# Reshaping a helical minibinder against a DUF1367 family protein

Target, a DUF1367 family protein (possibly one domain of it): MSEITLVKMHPTAIPEADRAAARRVLFGMVDGLGEKGKSQWRRFVNGLMRLEPGEMVEIRTHKERIGWYHRKHMALEQAVFESQEKFEEFESFRTWLKVGSGYVDWHPGPKGGVIPVPRSLSYSKLEQGDMEQVHTEMVKFLRTEHAGRTLWRHLNPLQRIDMVETILAGFNE
Binder, the 75-residue starting minibinder: DEEEAAQSQQLFRFLMRMFMRLVRRLAKKGRKNGRRDRRRAEFPMRIFFRFARRYMRRDLVERLRRLFRRYFFGR

Computed backbone of the complex, before any changes:
Amino acid sequence: MSEITLVKMHPTAIPEADRAAARRVLFGMVDGLGEKGKSQWRRFVNGLMRLEPGEMVEIRTHKERIGWYHRKHMALEQAVFESQEKFEEFESFRTWLKVGSGYVDWHPGPKGGVIPVPRSLSYSKLEQGDMEQVHTEMVKFLRTEHAGRTLWRHLNPLQRIDMVETILAGFNE
Amino acid sequence: DEEEAAQSQQLFRFLMRMFMRLVRRLAKKGRKNGRRDRRRAEFPMRIFFRFARRYMRRDLVERLRRLFRRYFFGR
Repeated sequence: MSEITLVKMHPTAIPEADRAAARRVLFGMVDGLGEKGKSQWRRFVNGLMRLEPGEMVEIRTHKERIGWYHRKHMALEQAVFESQEKFEEFESFRTWLKVGSGYVDWHPGPKGGVIPVPRSLSYSKLEQGDMEQVHTEMVKFLRTEHAGRTLWRHLNPLQRIDMVETILAGFNE
Repeated sequence: DEEEAAQSQQLFRFLMRMFMRLVRRLAKKGRKNGRRDRRRAEFPMRIFFRFARRYMRRDLVERLRRLFRRYFFGR
């Protein structure tokens, strides 16, 4: 976790053209992940632009190294797989997880409609904000009643909750 | 009371199957891959023992922990 303290400089006028260009760059090159993340990003950038001279902002970033985050996510998948009996093979479990969490492409079905096909994109393209979103959606899915019934059929509902939260607690910061 | 006993046996069998599956995974990889296999097993085994501690007698959990250490760290 990094901590940065920013201060608004005394009001040396910044030309409006430069402010407009800065906004175009910031909003064009970087965006929040998902609807909520996009809203948070816009609010943050606009807040920076409206600081009063001498005003300070402390930024705490939960910016993880991409490789570390990727390894954390893969470890989570492995831990869940090892803790359940429904799936005999890791790839079957992983396919189920992708479909259940919505990490799919929708393709035309042979009889009409659409079918979900698990994405096969390289993780190198996902090592940024996309990997965080994938992780979040998969955690959300793992917490559903359906996932618990699938993975731990022989546990009662309270035990299923205890199991999934015990696993997830190993990956919280 | 017969349903409670059956549910307790079912839970215990599940926990034992989970433990044995982790043991067999390490045995299948062999001792020649010991450091890598231990690292791969450390986190799932930590989760197993944390979960099992809530549902199994403490003395039984500690016996399983000692057995695991002997099996995977013994020479």

The binder met the target on a surface built mostly from helices. One part, Gln78 to Glu85, carried the acidic residues Glu82 and Glu85. Another, Gln159 to Phe171, offered Asp162 beside the greasy Met163, Ile167 and Phe171. Between them in sequence lay a loop with Trp152, His154 and Leu155.

Two binder helices did the work. On helix 1, Phe14 touched Glu85, Trp152, Leu155 and Met163, while Arg17 and Arg25 formed salt bridges with Glu85 and Glu82. On helix 2, Phe43, Ile47 and Phe51 covered greasy target surface, and Arg54 paired with Asp162.

Every structure and outcome below is a model's prediction, and none has been checked by experiment. Each round mutated the best design so far, called the parent.

## Round 1: phenylalanine 51 to leucine

This mutation on helix 2 left predicted affinity essentially unchanged, so the parent stayed. The binder's Phe51 had rested on the target's Asp162 and Met163; Leu51 kept only Met163. Leucine is smaller but still greasy, which may be why so little changed.

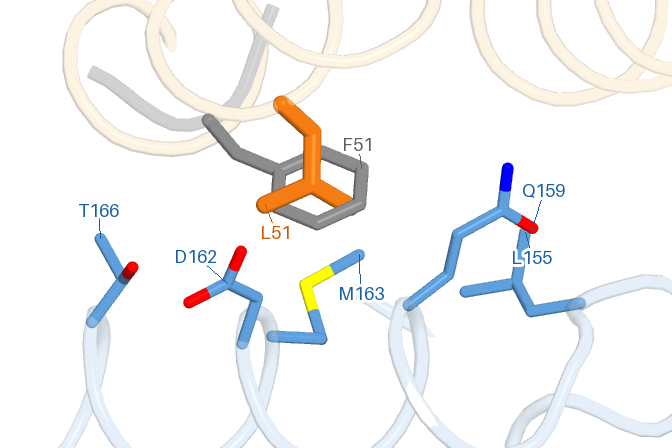
Phenylalanine 51 to leucine, with the old side chain in gray, the new one in orange and target residues, including Asp162 and Met163, in blue. Throughout, dashed lines are the polar contacts of just the one model drawn; some don't hold up in repeat predictions, and the text doesn't count them.

## Round 2: glutamine 10 to asparagine, arginine 21 to methionine, phenylalanine 51 to histidine

With these three mutations together, predicted affinity fell sharply, and the parent was kept. In the parent, Gln10 hydrogen-bonded to His154, Arg21 bonded to the backbone of Glu82 and Gln84, and Phe51 covered Asp162 and Met163. The model gave no reliable placement for the variant, so its new contacts are unknown. Losing arginine's positive charge beside acidic residues probably hurt, but the three effects can't be separated.

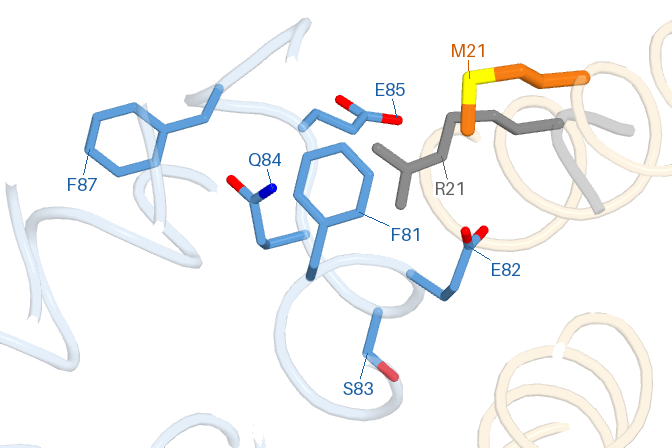
Arginine 21 to methionine, laid onto the earlier design's pose, near the target's Glu82, Gln84 and Glu85.

## Round 3: methionine 18 to glutamine, isoleucine 47 to leucine

The predicted effect was strongly negative, and the parent was unchanged. Met18, on helix 1, had touched the target's Ser83 and Met163, and Ile47, on helix 2, had touched Ile167. Again the variant had no dependable pose. Glutamine's polar side chain may suit the space near Met163 poorly, though the change at 47 could have contributed.

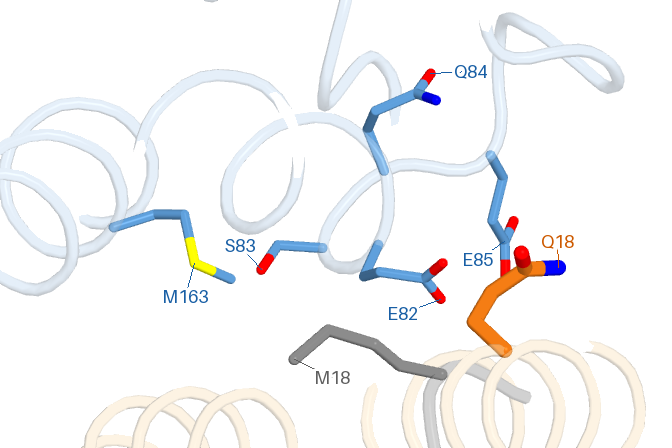
Methionine 18 to glutamine, laid onto the earlier design's pose, near the target's Ser83 and Met163.

## Round 4: methionine 18 to isoleucine, methionine 20 to arginine, phenylalanine 48 to leucine

Predicted affinity rose, and this triple mutant became the new parent. Ile18 moved from Ser83 and Met163 to Gln84. On helix 2, Phe48 had made no steady target contact, whereas Leu48 reached Ser83 and Met163. Residue 20 had no steady contact before or after. Phe51 also gained Gln159, while Phe14 lost Trp152 and Leu155. The smaller leucine perhaps fitted where phenylalanine had not, but this round alone can't assign the credit.

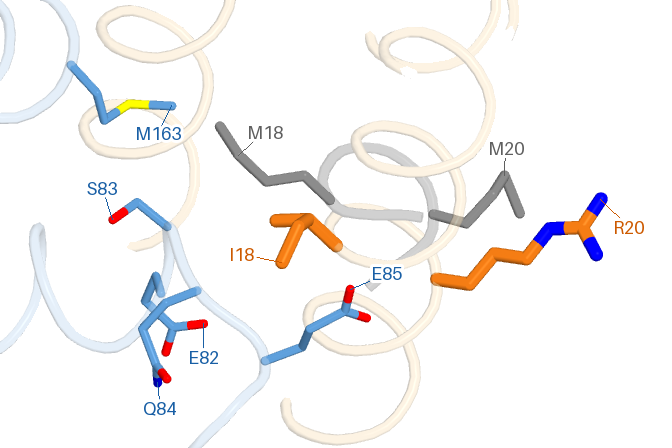
Methionine 18 to isoleucine and methionine 20 to arginine, near the target's Ser83, Gln84 and Met163.

## Round 5: arginine 21 to asparagine, phenylalanine 51 to leucine

Predicted affinity fell, so the round 4 design remained the parent. Arg21 had touched Phe81 and hydrogen-bonded to the backbone of Gln84 and Phe87; Asn21 had only a faint contact with Glu85. Leu51 kept Asp162 and Met163 but lost Gln159. Asparagine is shorter than arginine and uncharged, a likely handicap here, although the leucine may share the blame.

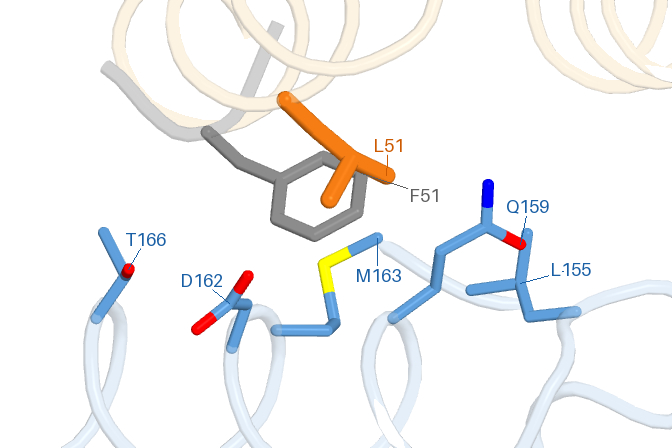
Phenylalanine 51 to leucine, near the target's Gln159, Asp162 and Met163.

## Round 6: phenylalanine 14 to tyrosine, isoleucine 18 to valine, leucine 22 to isoleucine

For this trio on helix 1, the predicted effect was negative, and the parent stood. Tyr14 kept Phe14's contacts with Glu85 and His154 and added a hydrogen bond to the backbone of Ser83. Val18 gave up Gln84 for slight contact with Glu82 and Ser83, and residue 22 touched Glu82 only lightly either way. Valine's smaller side chain may have cost some contact, but the contacts don't settle which mutation mattered most.

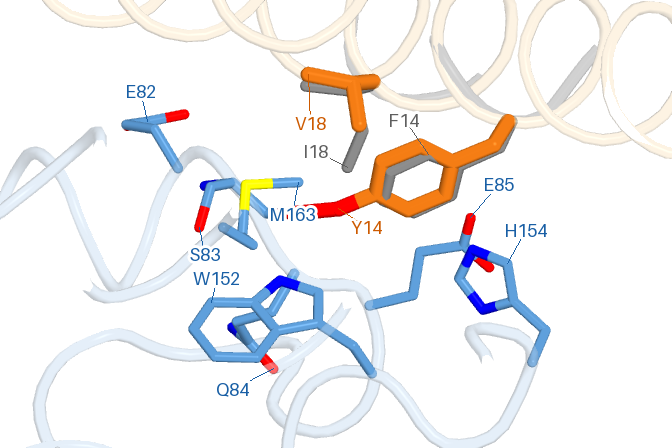
Phenylalanine 14 to tyrosine and isoleucine 18 to valine, near the target's Ser83, Gln84, Glu85 and His154.

## Round 7: leucine 22 to serine, leucine 48 to lysine, phenylalanine 51 to tyrosine

Predicted affinity dropped a long way, and the parent did not change. The new polar groups did find partners: Ser22 bonded to Glu82, Lys48 to the backbone of Glu82, and Tyr51 to the backbone of Gln159. Yet Lys48 lost Met163, and Arg25 lost its salt bridge with Glu82. Added hydrogen bonds evidently did not make up for what was lost, perhaps because a charged lysine replaced a greasy side chain near Met163.

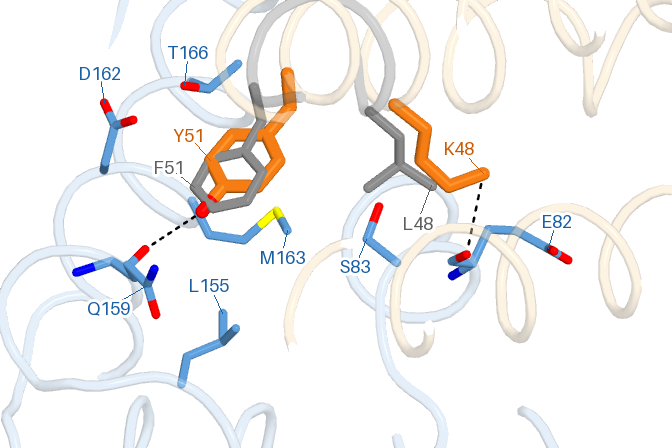
Phenylalanine 51 to tyrosine and leucine 48 to lysine, near the target's Glu82, Ser83, Gln159 and Met163.

## Round 8: isoleucine 18 to glycine

This single mutation sharply lowered predicted affinity; the parent was retained. Ile18 had rested on Gln84, and Gly18 had no steady target contact. Arg21 gained a salt bridge with Glu85, but Arg54 lost its own with Asp162. Glycine has no side chain with which to cover the target, the simplest explanation for the fall.

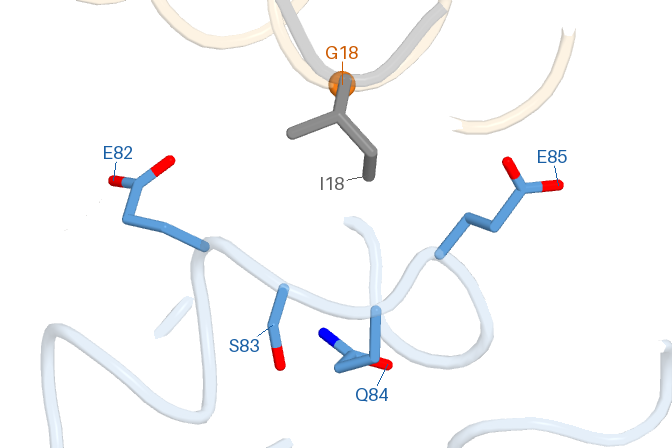
Isoleucine 18 to glycine, near the target's Ser83, Gln84 and Glu85.

## Round 9: glutamine 7 to glutamate, leucine 64 to phenylalanine

Together these mutations raised predicted affinity, and the double mutant became the parent. Gln7, near the start of helix 1, had only grazed Asn156 and Gln159; Glu7 formed a hydrogen bond to Gln159. Residue 64, on helix 3, had no steady target contact before or after. The new bond is a plausible source of the gain, but a contribution from Phe64 can't be excluded.

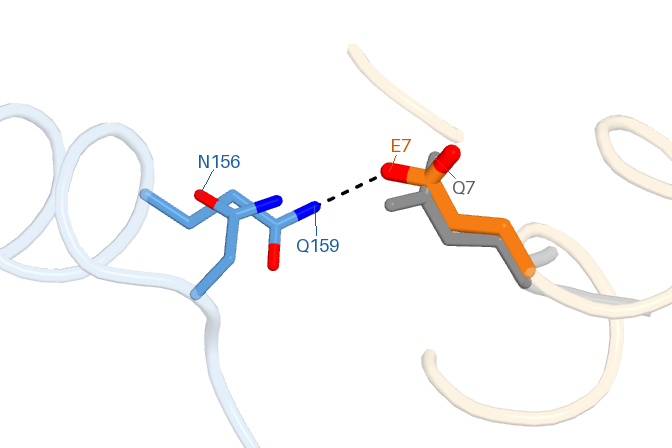
Glutamine 7 to glutamate, near the target's Asn156 and Gln159.

## Round 10: phenylalanine 51 to leucine

Tried alone again, this mutation now caused a large fall in predicted affinity, and the parent held. Phe51 had come to touch Leu155, Gln159, Asp162, Met163 and Thr166, and Leu51 kept only Met163. The Glu7 bond to Gln159 disappeared too. The same swap had been almost neutral in round 1, when Phe51 had just two contacts, so the larger ring probably mattered more once more of the target lay against it.

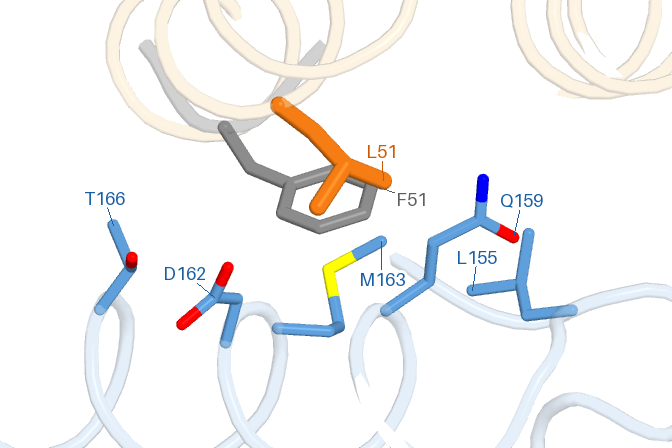
Phenylalanine 51 to leucine, near the target's Leu155, Gln159, Asp162, Met163 and Thr166.

## Round 11: phenylalanine 43 to arginine, phenylalanine 51 to tyrosine

The predicted effect was heavily negative, leaving the parent in place. Arg43 still touched Phe171 and hydrogen-bonded to the backbone of Gly170. Tyr51 kept most of Phe51's contacts and bonded to the backbone of Gln159, while Glu7 lost its bond to Gln159. Placing a charge at 43, beside greasy Phe171, may have been costly, but the pair was not separated.

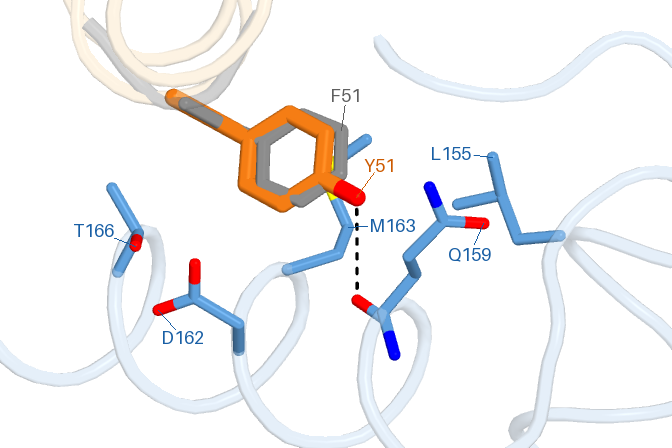
Phenylalanine 51 to tyrosine, near the target's Leu155, Gln159, Asp162 and Met163.

## Round 12: leucine 48 to phenylalanine

Predicted affinity fell steeply, and the parent kept its leucine. Leu48 had touched Ser83 and Met163, but Phe48 had no steady target contact, just as in the starting design. The Glu7 bond to Gln159 was also lost. Phenylalanine is probably too bulky for this spot, and because the mutation stood alone, it ties leucine's value to position 48 in this parent.

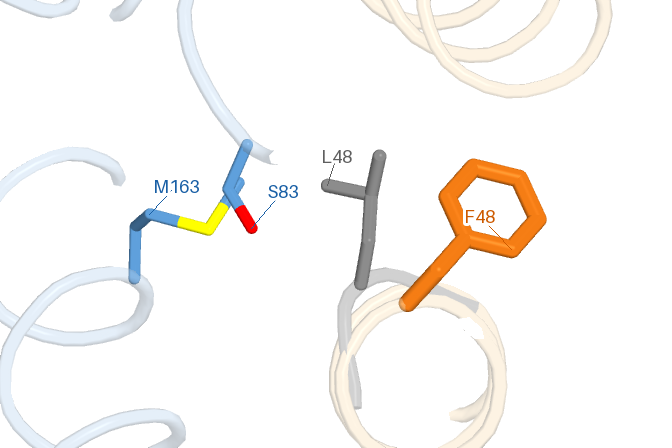
Leucine 48 to phenylalanine, near the target's Ser83 and Met163.

## Round 13: arginine 17 to tyrosine, isoleucine 47 to tryptophan

This pair brought a large drop in predicted affinity, so the parent carried on. Arg17 had a salt bridge with Glu85, which Tyr17 replaced with a hydrogen bond to that residue's backbone. Trp47 kept Ile167 and added Ala79 but lost Thr166. The missing positive charge opposite Glu85 is one likely cause; the bulk of tryptophan is another.

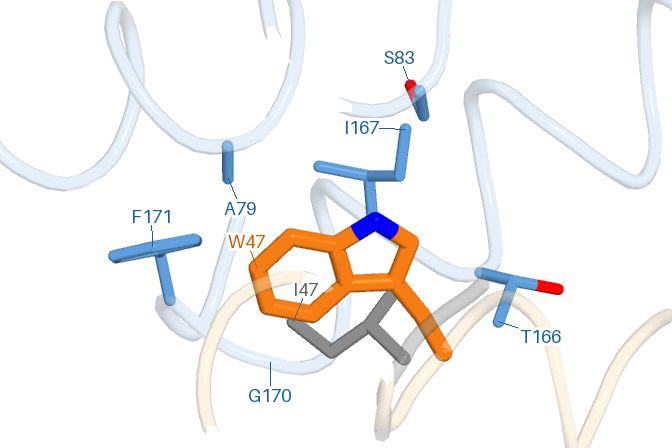
Isoleucine 47 to tryptophan, near the target's Ala79, Thr166 and Ile167.

## Round 14: proline 44 to tyrosine

Predicted affinity rose with this lone mutation, which gave a new parent. Pro44, on helix 2, had touched Ala79 and Glu82; Tyr44 kept both and added Gln78. Arg21 also gained a salt bridge with Glu82, and Phe14 gained Met163. Tyrosine's larger aromatic side chain probably covers more of this helix.

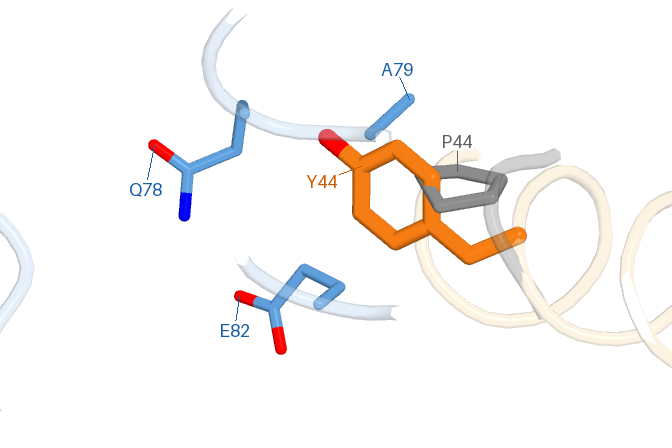
Proline 44 to tyrosine, near the target's Gln78, Ala79 and Glu82.

## Round 15: phenylalanine 14 to valine, aspartate 37 to glycine

Predicted affinity fell, and the round 14 design remained the parent. Phe14 had touched Glu85, His154 and Met163, but the smaller Val14 kept only His154. Arg21 lost its salt bridge with Glu82. Residue 37 made no steady target contact in either form, so the lost bulk at 14 is the likelier cause, though not an isolated one.

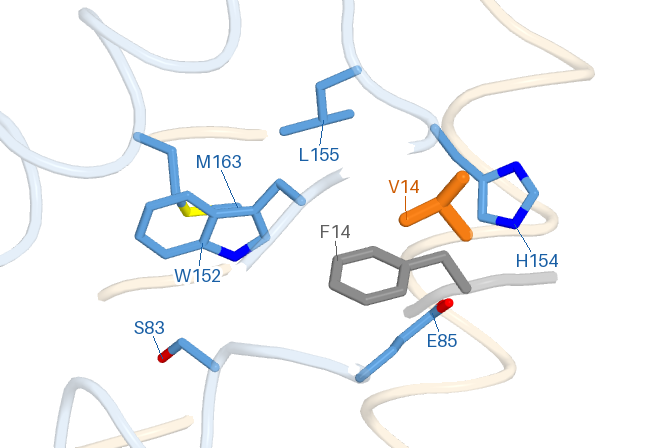
Phenylalanine 14 to valine, near the target's Glu85, His154 and Met163.

## The final design

The best design was therefore the one from round 14, with predicted affinity far above that of the start. It carries Glu7, Ile18, Arg20, Tyr44, Leu48 and Phe64.

Final binder: DEEEAAESQQLFRFLMRIFRRLVRRLAKKGRKNGRRDRRRAEFYMRILFRFARRYMRRDLVERFRRLFRRYFFGR

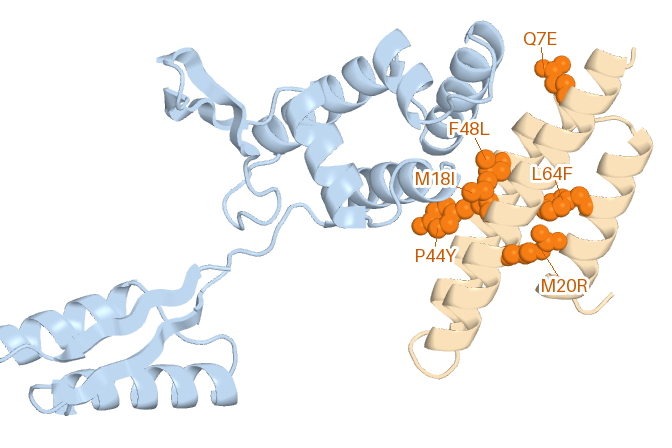
The whole final complex, with the target in pale blue, the binder in pale orange and the side chains that differ from the start as orange spheres.

## What this target wants from a binder

The predictions favor a greasy center framed by positive charge. At 51, phenylalanine is the best supported choice: leucine was neutral early but costly alone later, and histidine and tyrosine appeared only in mixed rounds that fell. At 48, leucine suits the space by Ser83 and Met163; phenylalanine failed there alone, and lysine fell in company. Position 18 needs a side chain, with isoleucine favored over glycine and, less certainly, over valine or glutamine.

Position 44 rewards a broad aromatic such as tyrosine against Gln78, Ala79 and Glu82. Phenylalanine at 14 and 43 and isoleucine at 47 are also worth keeping, though their replacements were all tested in combination.

Around the acidic residues, the predictions favor arginine: 17 facing Glu85, 21 and 25 near Glu82, and 54 with Asp162. Replacements at 17 and 21 came only in mixed rounds that fell, while 25 and 54 were never mutated. Glutamate at 7 can add a bond to Gln159, with its benefit still tangled with Phe64.

What to avoid is trimming large side chains that already cover the target, or trading greasy contact for a polar group merely because it finds a hydrogen bond.